Designing a minibinder against the S23 ribosomal protein of Xanthomonadales

How do you cover a surface that is part oily and part polar? This mostly helical site on the S23 ribosomal protein from Xanthomonadales mixes leucines with small, polar and charged residues. A binder has to fit that relief while compensating any polar group it takes away from water.

Target sequence: MRVWQDAMKLAESVYSVTRGFPSDERFGLTAQMQRVVVSVASCIAEGNARSSIRDYLRFLSMSSGSLAELETQMLLAERLGYVAARDAAAPLTALRSIARQLQSLKKALSGKLSGTSHFPVPRSSFPAP

Starting binder sequence: EFEEELSSLSPKSRSILRSFYDRASRAAREGRRDELAAIVQEFAEEADRIDPEDFRFMAREMLDLLDRLR

Computed backbone of the complex, before any changes:
């Protein structure tokens, strides 16, 4: 699953970047960003393991929320001088690519939910406009 | 007034965003850089409770304020 592989690569990148943060952030921004980026990958994997499209969408939305949190934290870290702009560029590009991939996946799954359930009832048996 | 800009936001987002906007603007006007940074960090934790477009807009506005206080 490409989006999951990209999220795992992003996690490696965030761990690398946060190792350069001041030690005062060890239990603050550093720990928070590391937890959040792991959540991106774990929510994708958990959603993919679900049999329900509704559950899958819920976990993908949780992953999208984690990406938005992480983007804000990365930009904050740059503003605070913890990471140079040149070193934040690749992680930011990667997380934005993952966000677009998740949005496309969510859109496709939402189309399936509105059009067909997991076990559709035969339409000829019910009045349906 | 800023009610019109807030009225374009989702009802769920509007209350949360008004609170953060007021706090961030005050910190910026008073030159309190460390307080503004803490507000941004707190706001980031709300990402899953705010409409994504509204979240990105407000996050960028507050980060721009922080950048001006450098």
């Amino acid at each position: 699953m490409r989006v999951w592989q990209d999220a795992m690569k992003l996690a490696e990148s965030v761990y690398s970047v946060t190792r350069g943060f001041p030690s005062d952030e060890r239990f603050g921004l550093t720990a928070q960003m590391q937890r959040v980026v792991v959540s991106v990958a774990s929510c994708i994997a958990e959603g993919n393991a679900r049999s329900s499209i509704r559950d899958y969408l819920r976990f993908l939305s949780m992953s999208s929320g984690s990406l938005a949190e992480l983007e804000t934290q990365m930009l904050l870290a740059e503003r605070l001088g913890y990471v140079a702009a040149r070193d934040a560029a690749a992680p930011l590009t990667a997380l934005r690519s993952i966000a677009r991939q998740l949005q496309s996946l969510k859109k496709a799954l939402s189309g399936k939910l509105s059009g067909t359930s997991h076990f559709p009832v035969p339409r000829s048996s019910f009045p349906a406009p | 007034e800023f009610e019109e800009e807030l009225s374009s936001l989702s009802p769920k987002s509007r209350s949360i965003l008004r609170s953060f906007y007021d706090r961030a603007s005050r910190a910026a006007r008073e030159g309190r850089r460390d307080e503004l940074a803490a507000i941004v960090q707190e706001f980031a934790e709300e990402a899953d409770r705010i409409d994504p477009e509204d979240f990105r807009f407000m996050a960028r506005e507050m980060l721009d304020l922080l950048d001006r206080l450098r």

The 70-residue binder meets the target with its third and fourth helices. Each round makes one change to the parent, the best binder so far. All structures and outcomes here come from computation, and none from experiment.

Round 1. Q: Binder Phe55, in helix 4, rests against target Ala68 and Thr72. What does methionine in place of Phe55 do? A: It brings a large predicted loss. The model can no longer place the binder with confidence, which suggests that a flexible chain is a poor substitute for the flat ring.

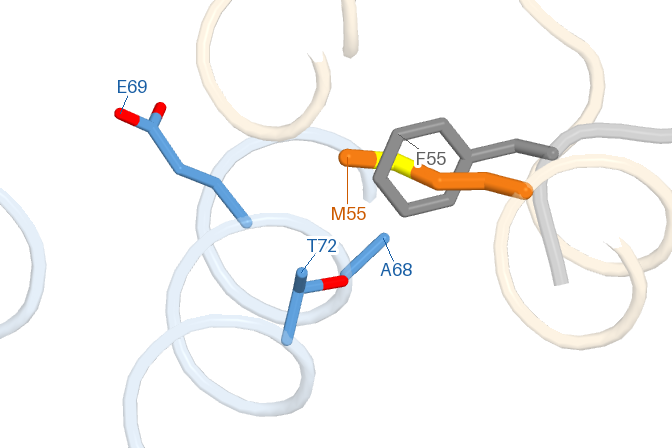
Methionine (orange) in place of binder Phe55 (gray), with target Ala68, Glu69 and Thr72 in blue. Throughout, dashed lines are the polar contacts of just the one model drawn; only those that persist from model to model count as bonds in the text.

Round 2. Q: Binder Asp48, in helix 3, has no consistent contact with the target. What about arginine in its place? A: Predicted affinity is higher, and this becomes the parent. Arg48 lies against target Met62 and Gly65 and hydrogen-bonds to Ser66 and the Met62 backbone, while binder Ala37 gains contact with target Leu80. Arginine's length probably delivers hydrogen-bond donors to a patch that aspartate cannot reach.

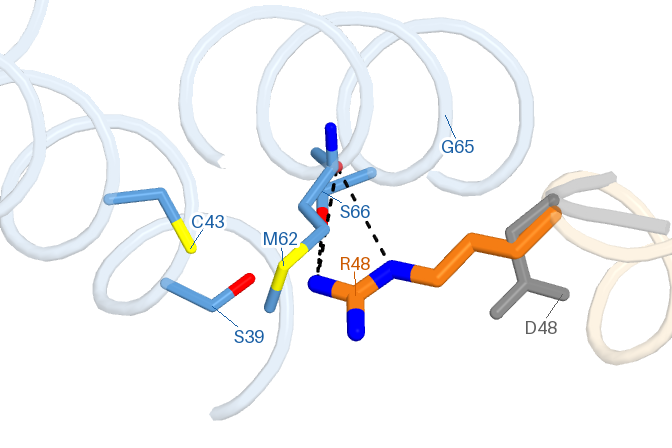
Arginine in place of binder Asp48, with target Ser39, Cys43, Met62, Gly65 and Ser66.

Round 3. Q: Binder Glu45, in helix 3, only grazes target Gln32 and Glu69. How does serine fare in its place? A: It comes out ahead in the prediction and joins Arg48 in the parent. Ser45 just brushes Glu69, so the benefit may come from removing a negative charge near another one.

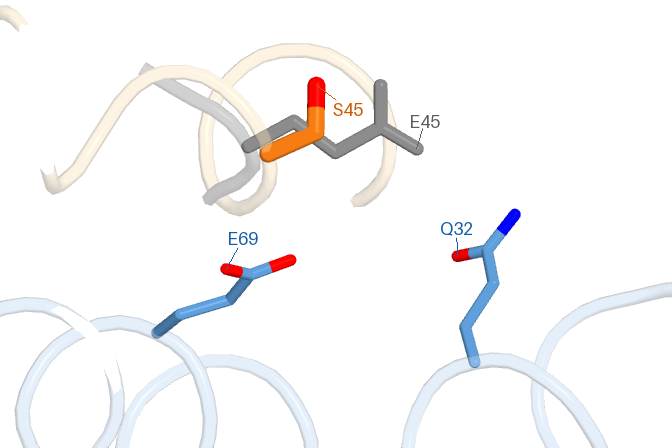
Serine in place of binder Glu45, with target Gln32 and Glu69.

Round 4. Q: Binder Leu63, in helix 4, nestles against target Leu75, Leu76 and Arg79. What happens with aspartate in its place? A: Predicted affinity is far lower. Asp63 forms a salt bridge with Arg79, but binder Gln41 leaves target Gln32 for Leu76. Despite some new packing elsewhere, a charge beside two leucines probably costs more than the bridge repays.

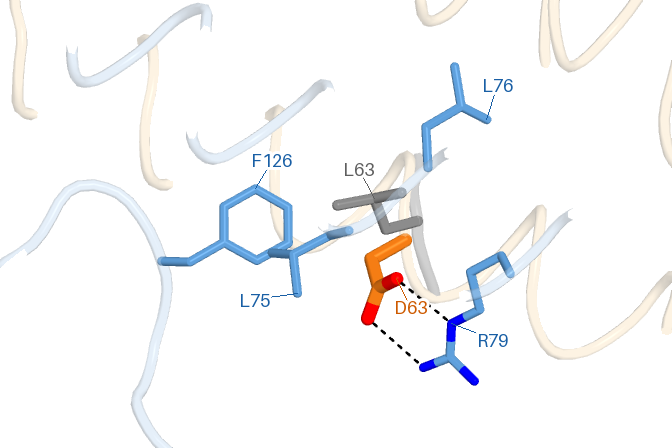
Aspartate in place of binder Leu63, with target Leu75, Leu76, Arg79 and Phe126.

Round 5. Q: Binder Ala44, in helix 3, sits against target Thr72. What does proline in its place do? A: It is predicted to be strongly deleterious. No reliable bound arrangement emerges. Proline lacks the backbone hydrogen that a helix relies on, and its ring may also crowd a close contact.

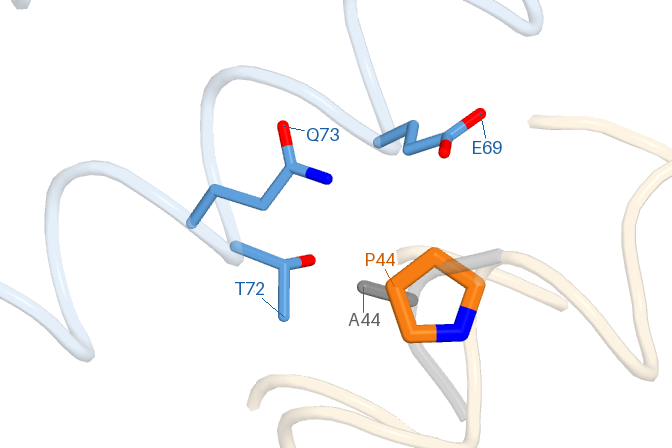
Proline in place of binder Ala44, with target Glu69, Thr72 and Gln73.

Round 6. Q: Binder Ser45 lightly touches target Glu69. What about valine in place of Ser45? A: Valine comes out behind in the prediction, so serine stays. Val45 packs against Glu69, but binder Arg48 loses its hydrogen bond to the target Met62 backbone. The branched side chain may nudge the helix out of position.

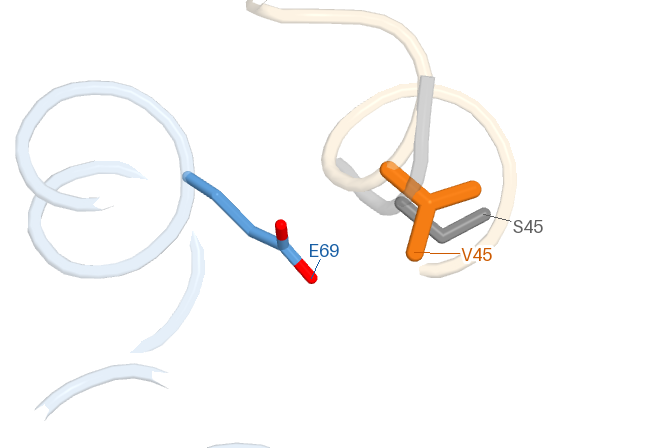
Valine in place of binder Ser45, with target Glu69.

Round 7. Q: Binder Ala47, in helix 3, lies against target Ala68 and Glu69. How does threonine fare in its place? A: The predicted loss is large. Thr47 keeps the Glu69 contact and hydrogen-bonds to the target Gly65 backbone, yet binder Arg48 loses its hold on target Met62 and Gly65. The extra bulk seems to buy one bond at its neighbour's expense.

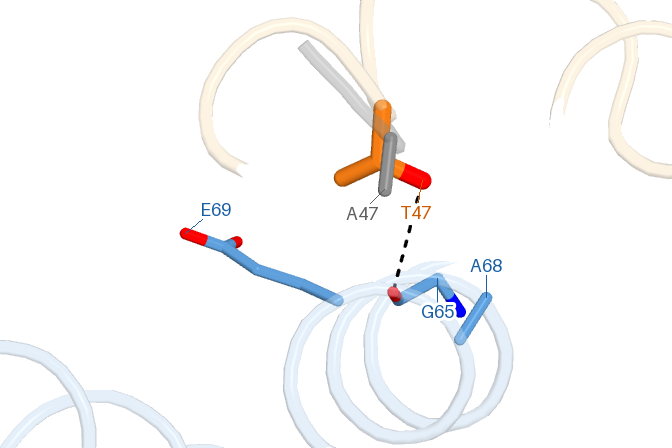
Threonine in place of binder Ala47, with target Gly65, Ala68 and Glu69.

Round 8. Q: Binder Asp64, in helix 4, makes no lasting target contact. What follows from glutamate in its place? A: Predicted affinity is about the same, and the parent stays. Glu64 keeps the charge and likewise finds no partner. Binder Leu63 slips off target Leu76 at no evident cost.

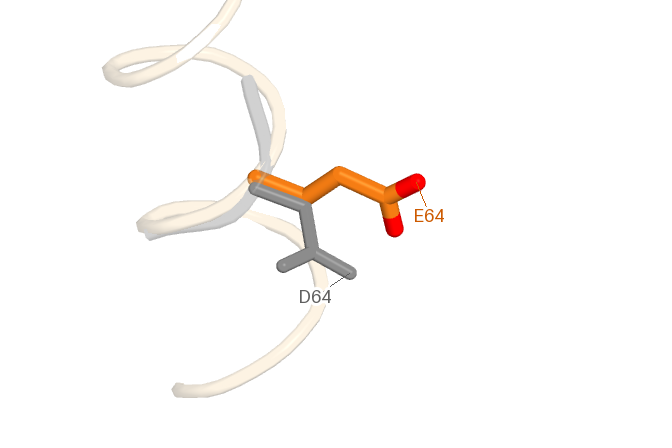
Glutamate in place of binder Asp64, with no target residue close enough to draw.

Round 9. Q: Binder Gln41, in helix 3, touches target Leu29 and Gln32 and hydrogen-bonds to the latter. What about asparagine in its place? A: The change is predicted to be neutral and is not kept. The shorter amide gives up the packing but still bonds to Gln32, so that packing may count for little.

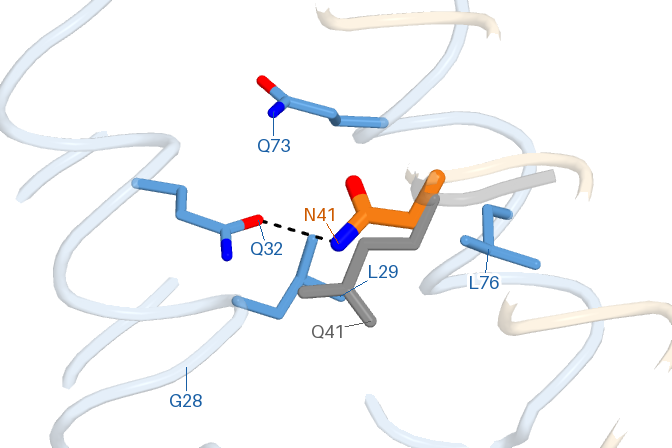
Asparagine in place of binder Gln41, with target Gly28, Leu29, Gln32, Gln73 and Leu76.

Round 10. Q: Binder Ser8, in helix 1, has no regular partner on the target. What does lysine in its place do? A: The prediction hardly moves, and serine stays. Lys8 finds no partner either, presumably because it is too far from the interface.

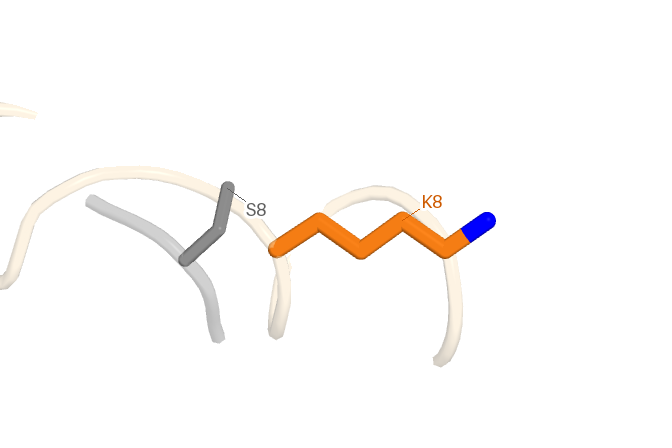
Lysine in place of binder Ser8, with the old binder laid onto the new pose and no target residue close enough to draw.

Round 11. Q: What happens with leucine in place of Gln41, the binder residue that meets target Leu29 and Gln32? A: It draws level in the prediction and is not adopted. Leu41 rests on target Leu29 and Leu76, and binder Ala47 picks up target Gly65. Hydrophobic contact plausibly offsets the lost hydrogen bond.

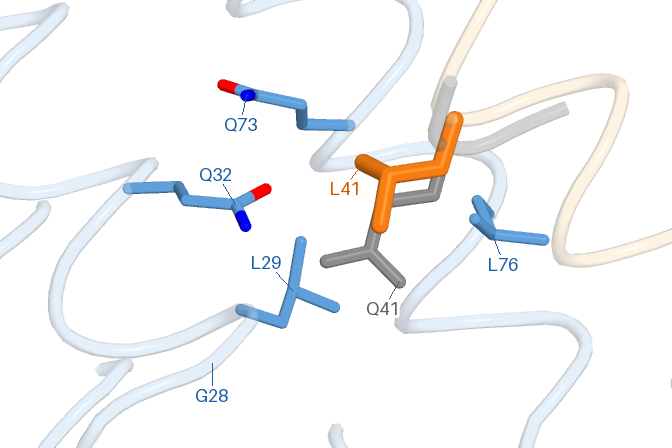
Leucine in place of binder Gln41, with target Gly28, Leu29, Gln32, Gln73 and Leu76.

Round 12. Q: The ring of binder Phe55 covers target Ala68 and Thr72. How does asparagine fare in its place? A: It comes out far behind in the prediction. Asn55 scarcely reaches either residue, and although binder Ala59 now meets Thr72, binder Arg48 loses target Met62. A small polar group apparently cannot fill the ring's space.

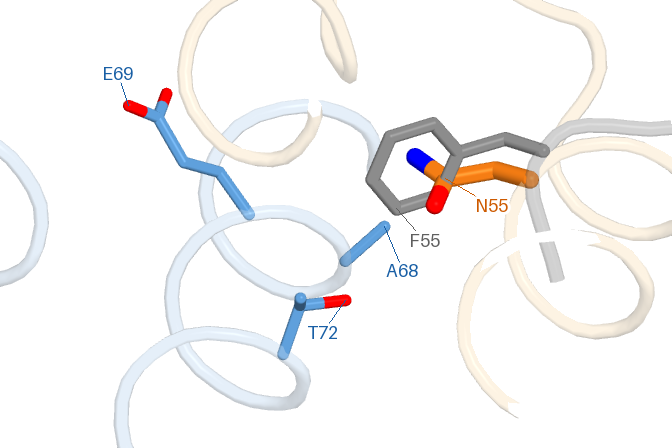
Asparagine in place of binder Phe55, with target Ala68, Glu69 and Thr72.

Round 13. Q: What about methionine in place of Ala44, the binder residue facing target Thr72? A: Predicted affinity is much lower. The binder's placement becomes uncertain, as it does with proline. Since methionine suits helices well, lack of room is the likelier common cause.

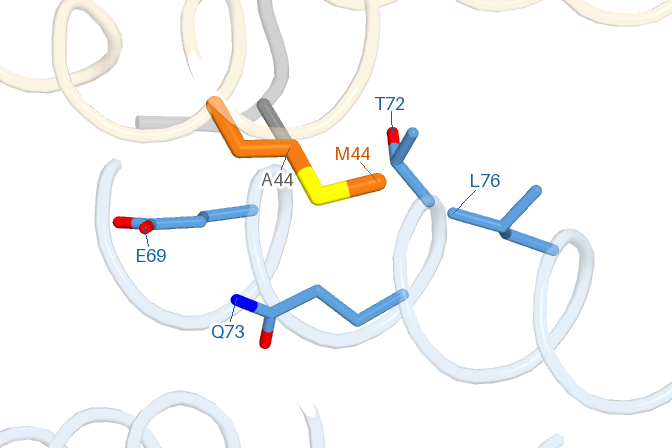
Methionine in place of binder Ala44, with target Glu69, Thr72, Gln73 and Leu76.

Round 14. Q: Binder Gln41 leans on target Leu29 and bonds to Gln32. What does phenylalanine in its place do? A: There is no clear predicted gain or loss, so glutamine remains. The ring spreads over target Gly28, Leu29 and Gln32, while binder Leu63 loses target Leu76. This spot seems open enough for quite different side chains.

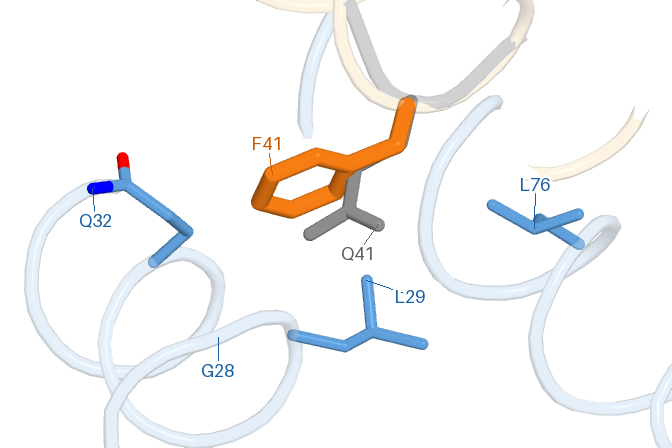
Phenylalanine in place of binder Gln41, with target Gly28, Leu29, Gln32 and Leu76.

Round 15. Q: Binder Arg56, in helix 4, forms a salt bridge with target Glu71 in the starting design but has no stable contact in the parent. What about histidine in its place? A: It is predicted to be neutral and is set aside. His56 touches target Ala68, a contact perhaps too minor to matter.

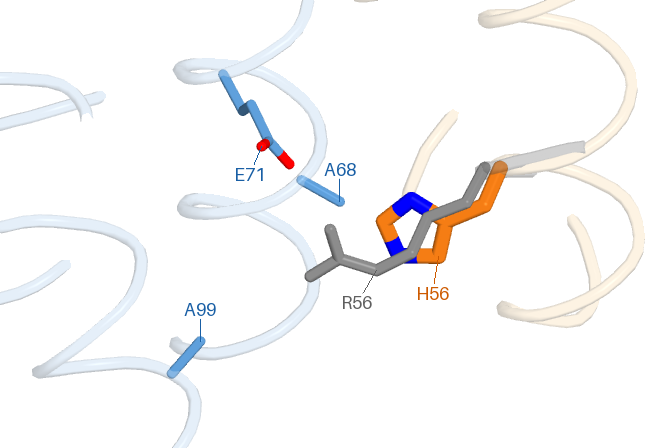
Histidine in place of binder Arg56, with target Ala68, Glu71 and Ala99.

Round 16. Q: What follows from lysine in place of Phe55, the binder's ring over target Ala68 and Thr72? A: A large predicted loss results. Lys55 retains only Ala68, binder Ala47 loses target Ala68 and Glu69, and binder Arg48 loses its bond to the target Met62 backbone. The ring probably helps seat helix 3 in a way that a thin, charged chain cannot.

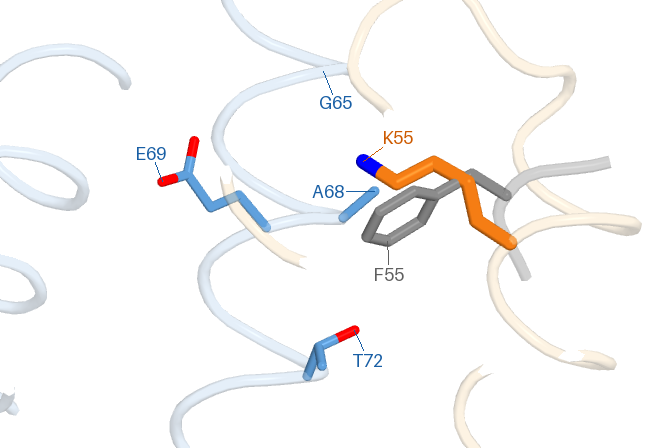
Lysine in place of binder Phe55, with target Gly65, Ala68, Glu69 and Thr72.

Round 17. Q: Binder Leu66, in helix 4, lies along target Arg79. How does methionine fare in its place? A: Predicted affinity is essentially unchanged, and leucine stays. Met66 meets target Leu76 instead, as binder Leu63 loses that contact and binder Asp67 stops packing against Arg79. The packing appears merely redistributed.

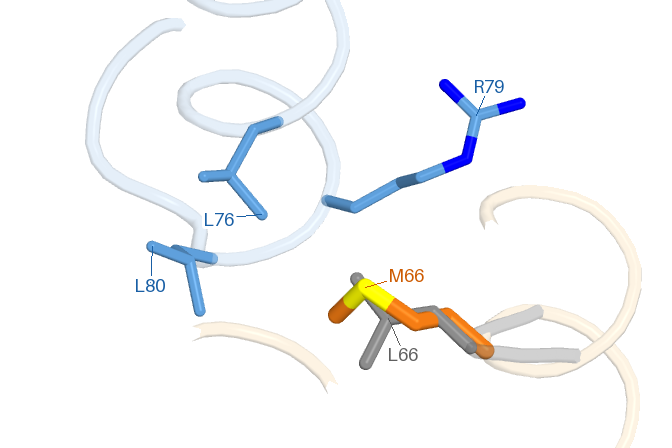
Methionine in place of binder Leu66, with target Leu76, Arg79 and Leu80.

Round 18. Q: Binder Asp67, in helix 4, sits against target Arg79 and forms a salt bridge with it. What does tyrosine in its place do? A: It is predicted to be highly deleterious. Tyr67 still touches Arg79, but the bridge is gone and binder Leu63 loses that arginine too. The charge pair may hold Arg79 where the leucine can reach it.

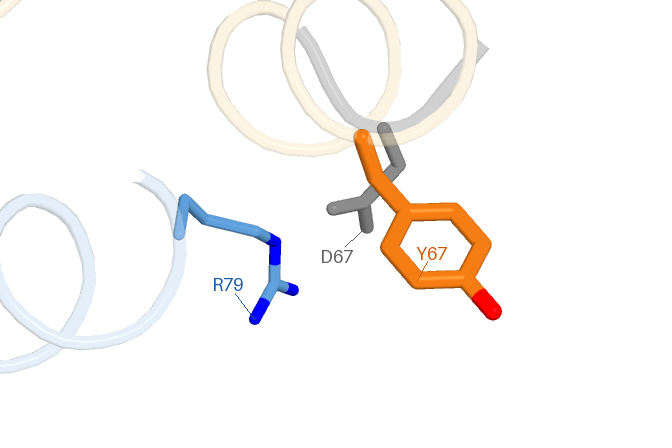
Tyrosine in place of binder Asp67, with target Arg79.

The best design overall is the one from round 3, with arginine in place of Asp48 and serine in place of Glu45. It comes out far ahead of the start in the prediction, and its interface is modelled with confidence.

Final binder sequence: EFEEELSSLSPKSRSILRSFYDRASRAAREGRRDELAAIVQEFASEARRIDPEDFRFMAREMLDLLDRLR

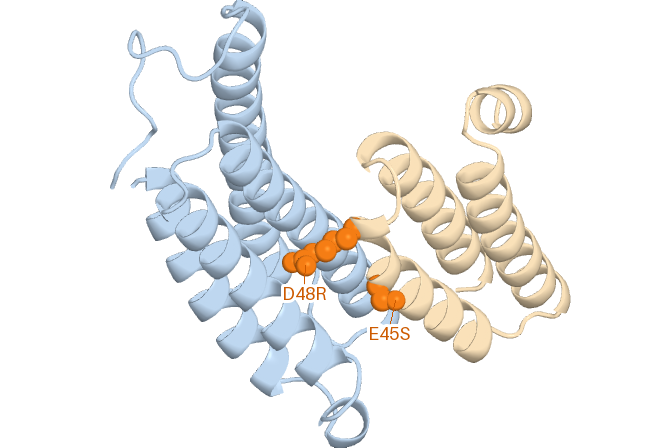
The whole final complex, with the target pale blue, the binder pale orange and the changed side chains, Arg48 and Ser45, as orange spheres.

So what does this target want? On binder helix 4, the predictions favor an aromatic ring at position 55 over target Ala68 and Thr72, a hydrophobic side chain at 63 against target Leu75 and Leu76, and an acid at 67 paired with target Arg79. On helix 3, they favor arginine at 48 reaching target Met62 and Ser66, small alanines at 44 and 47, and serine over glutamate or valine at 45. Binder position 41 accepts both amides and hydrophobic groups, and the single changes tried at 8, 56, 64 and 66 are predicted to be neutral.

The predictions argue against added bulk at binder positions 44 and 47, proline at 44, a negative charge at 45 or 63, and giving up the ring at 55 or the acid at 67. They also favor judging the interface as a whole, since a new hydrogen bond or salt bridge can come with a large predicted loss when nearby contacts give way.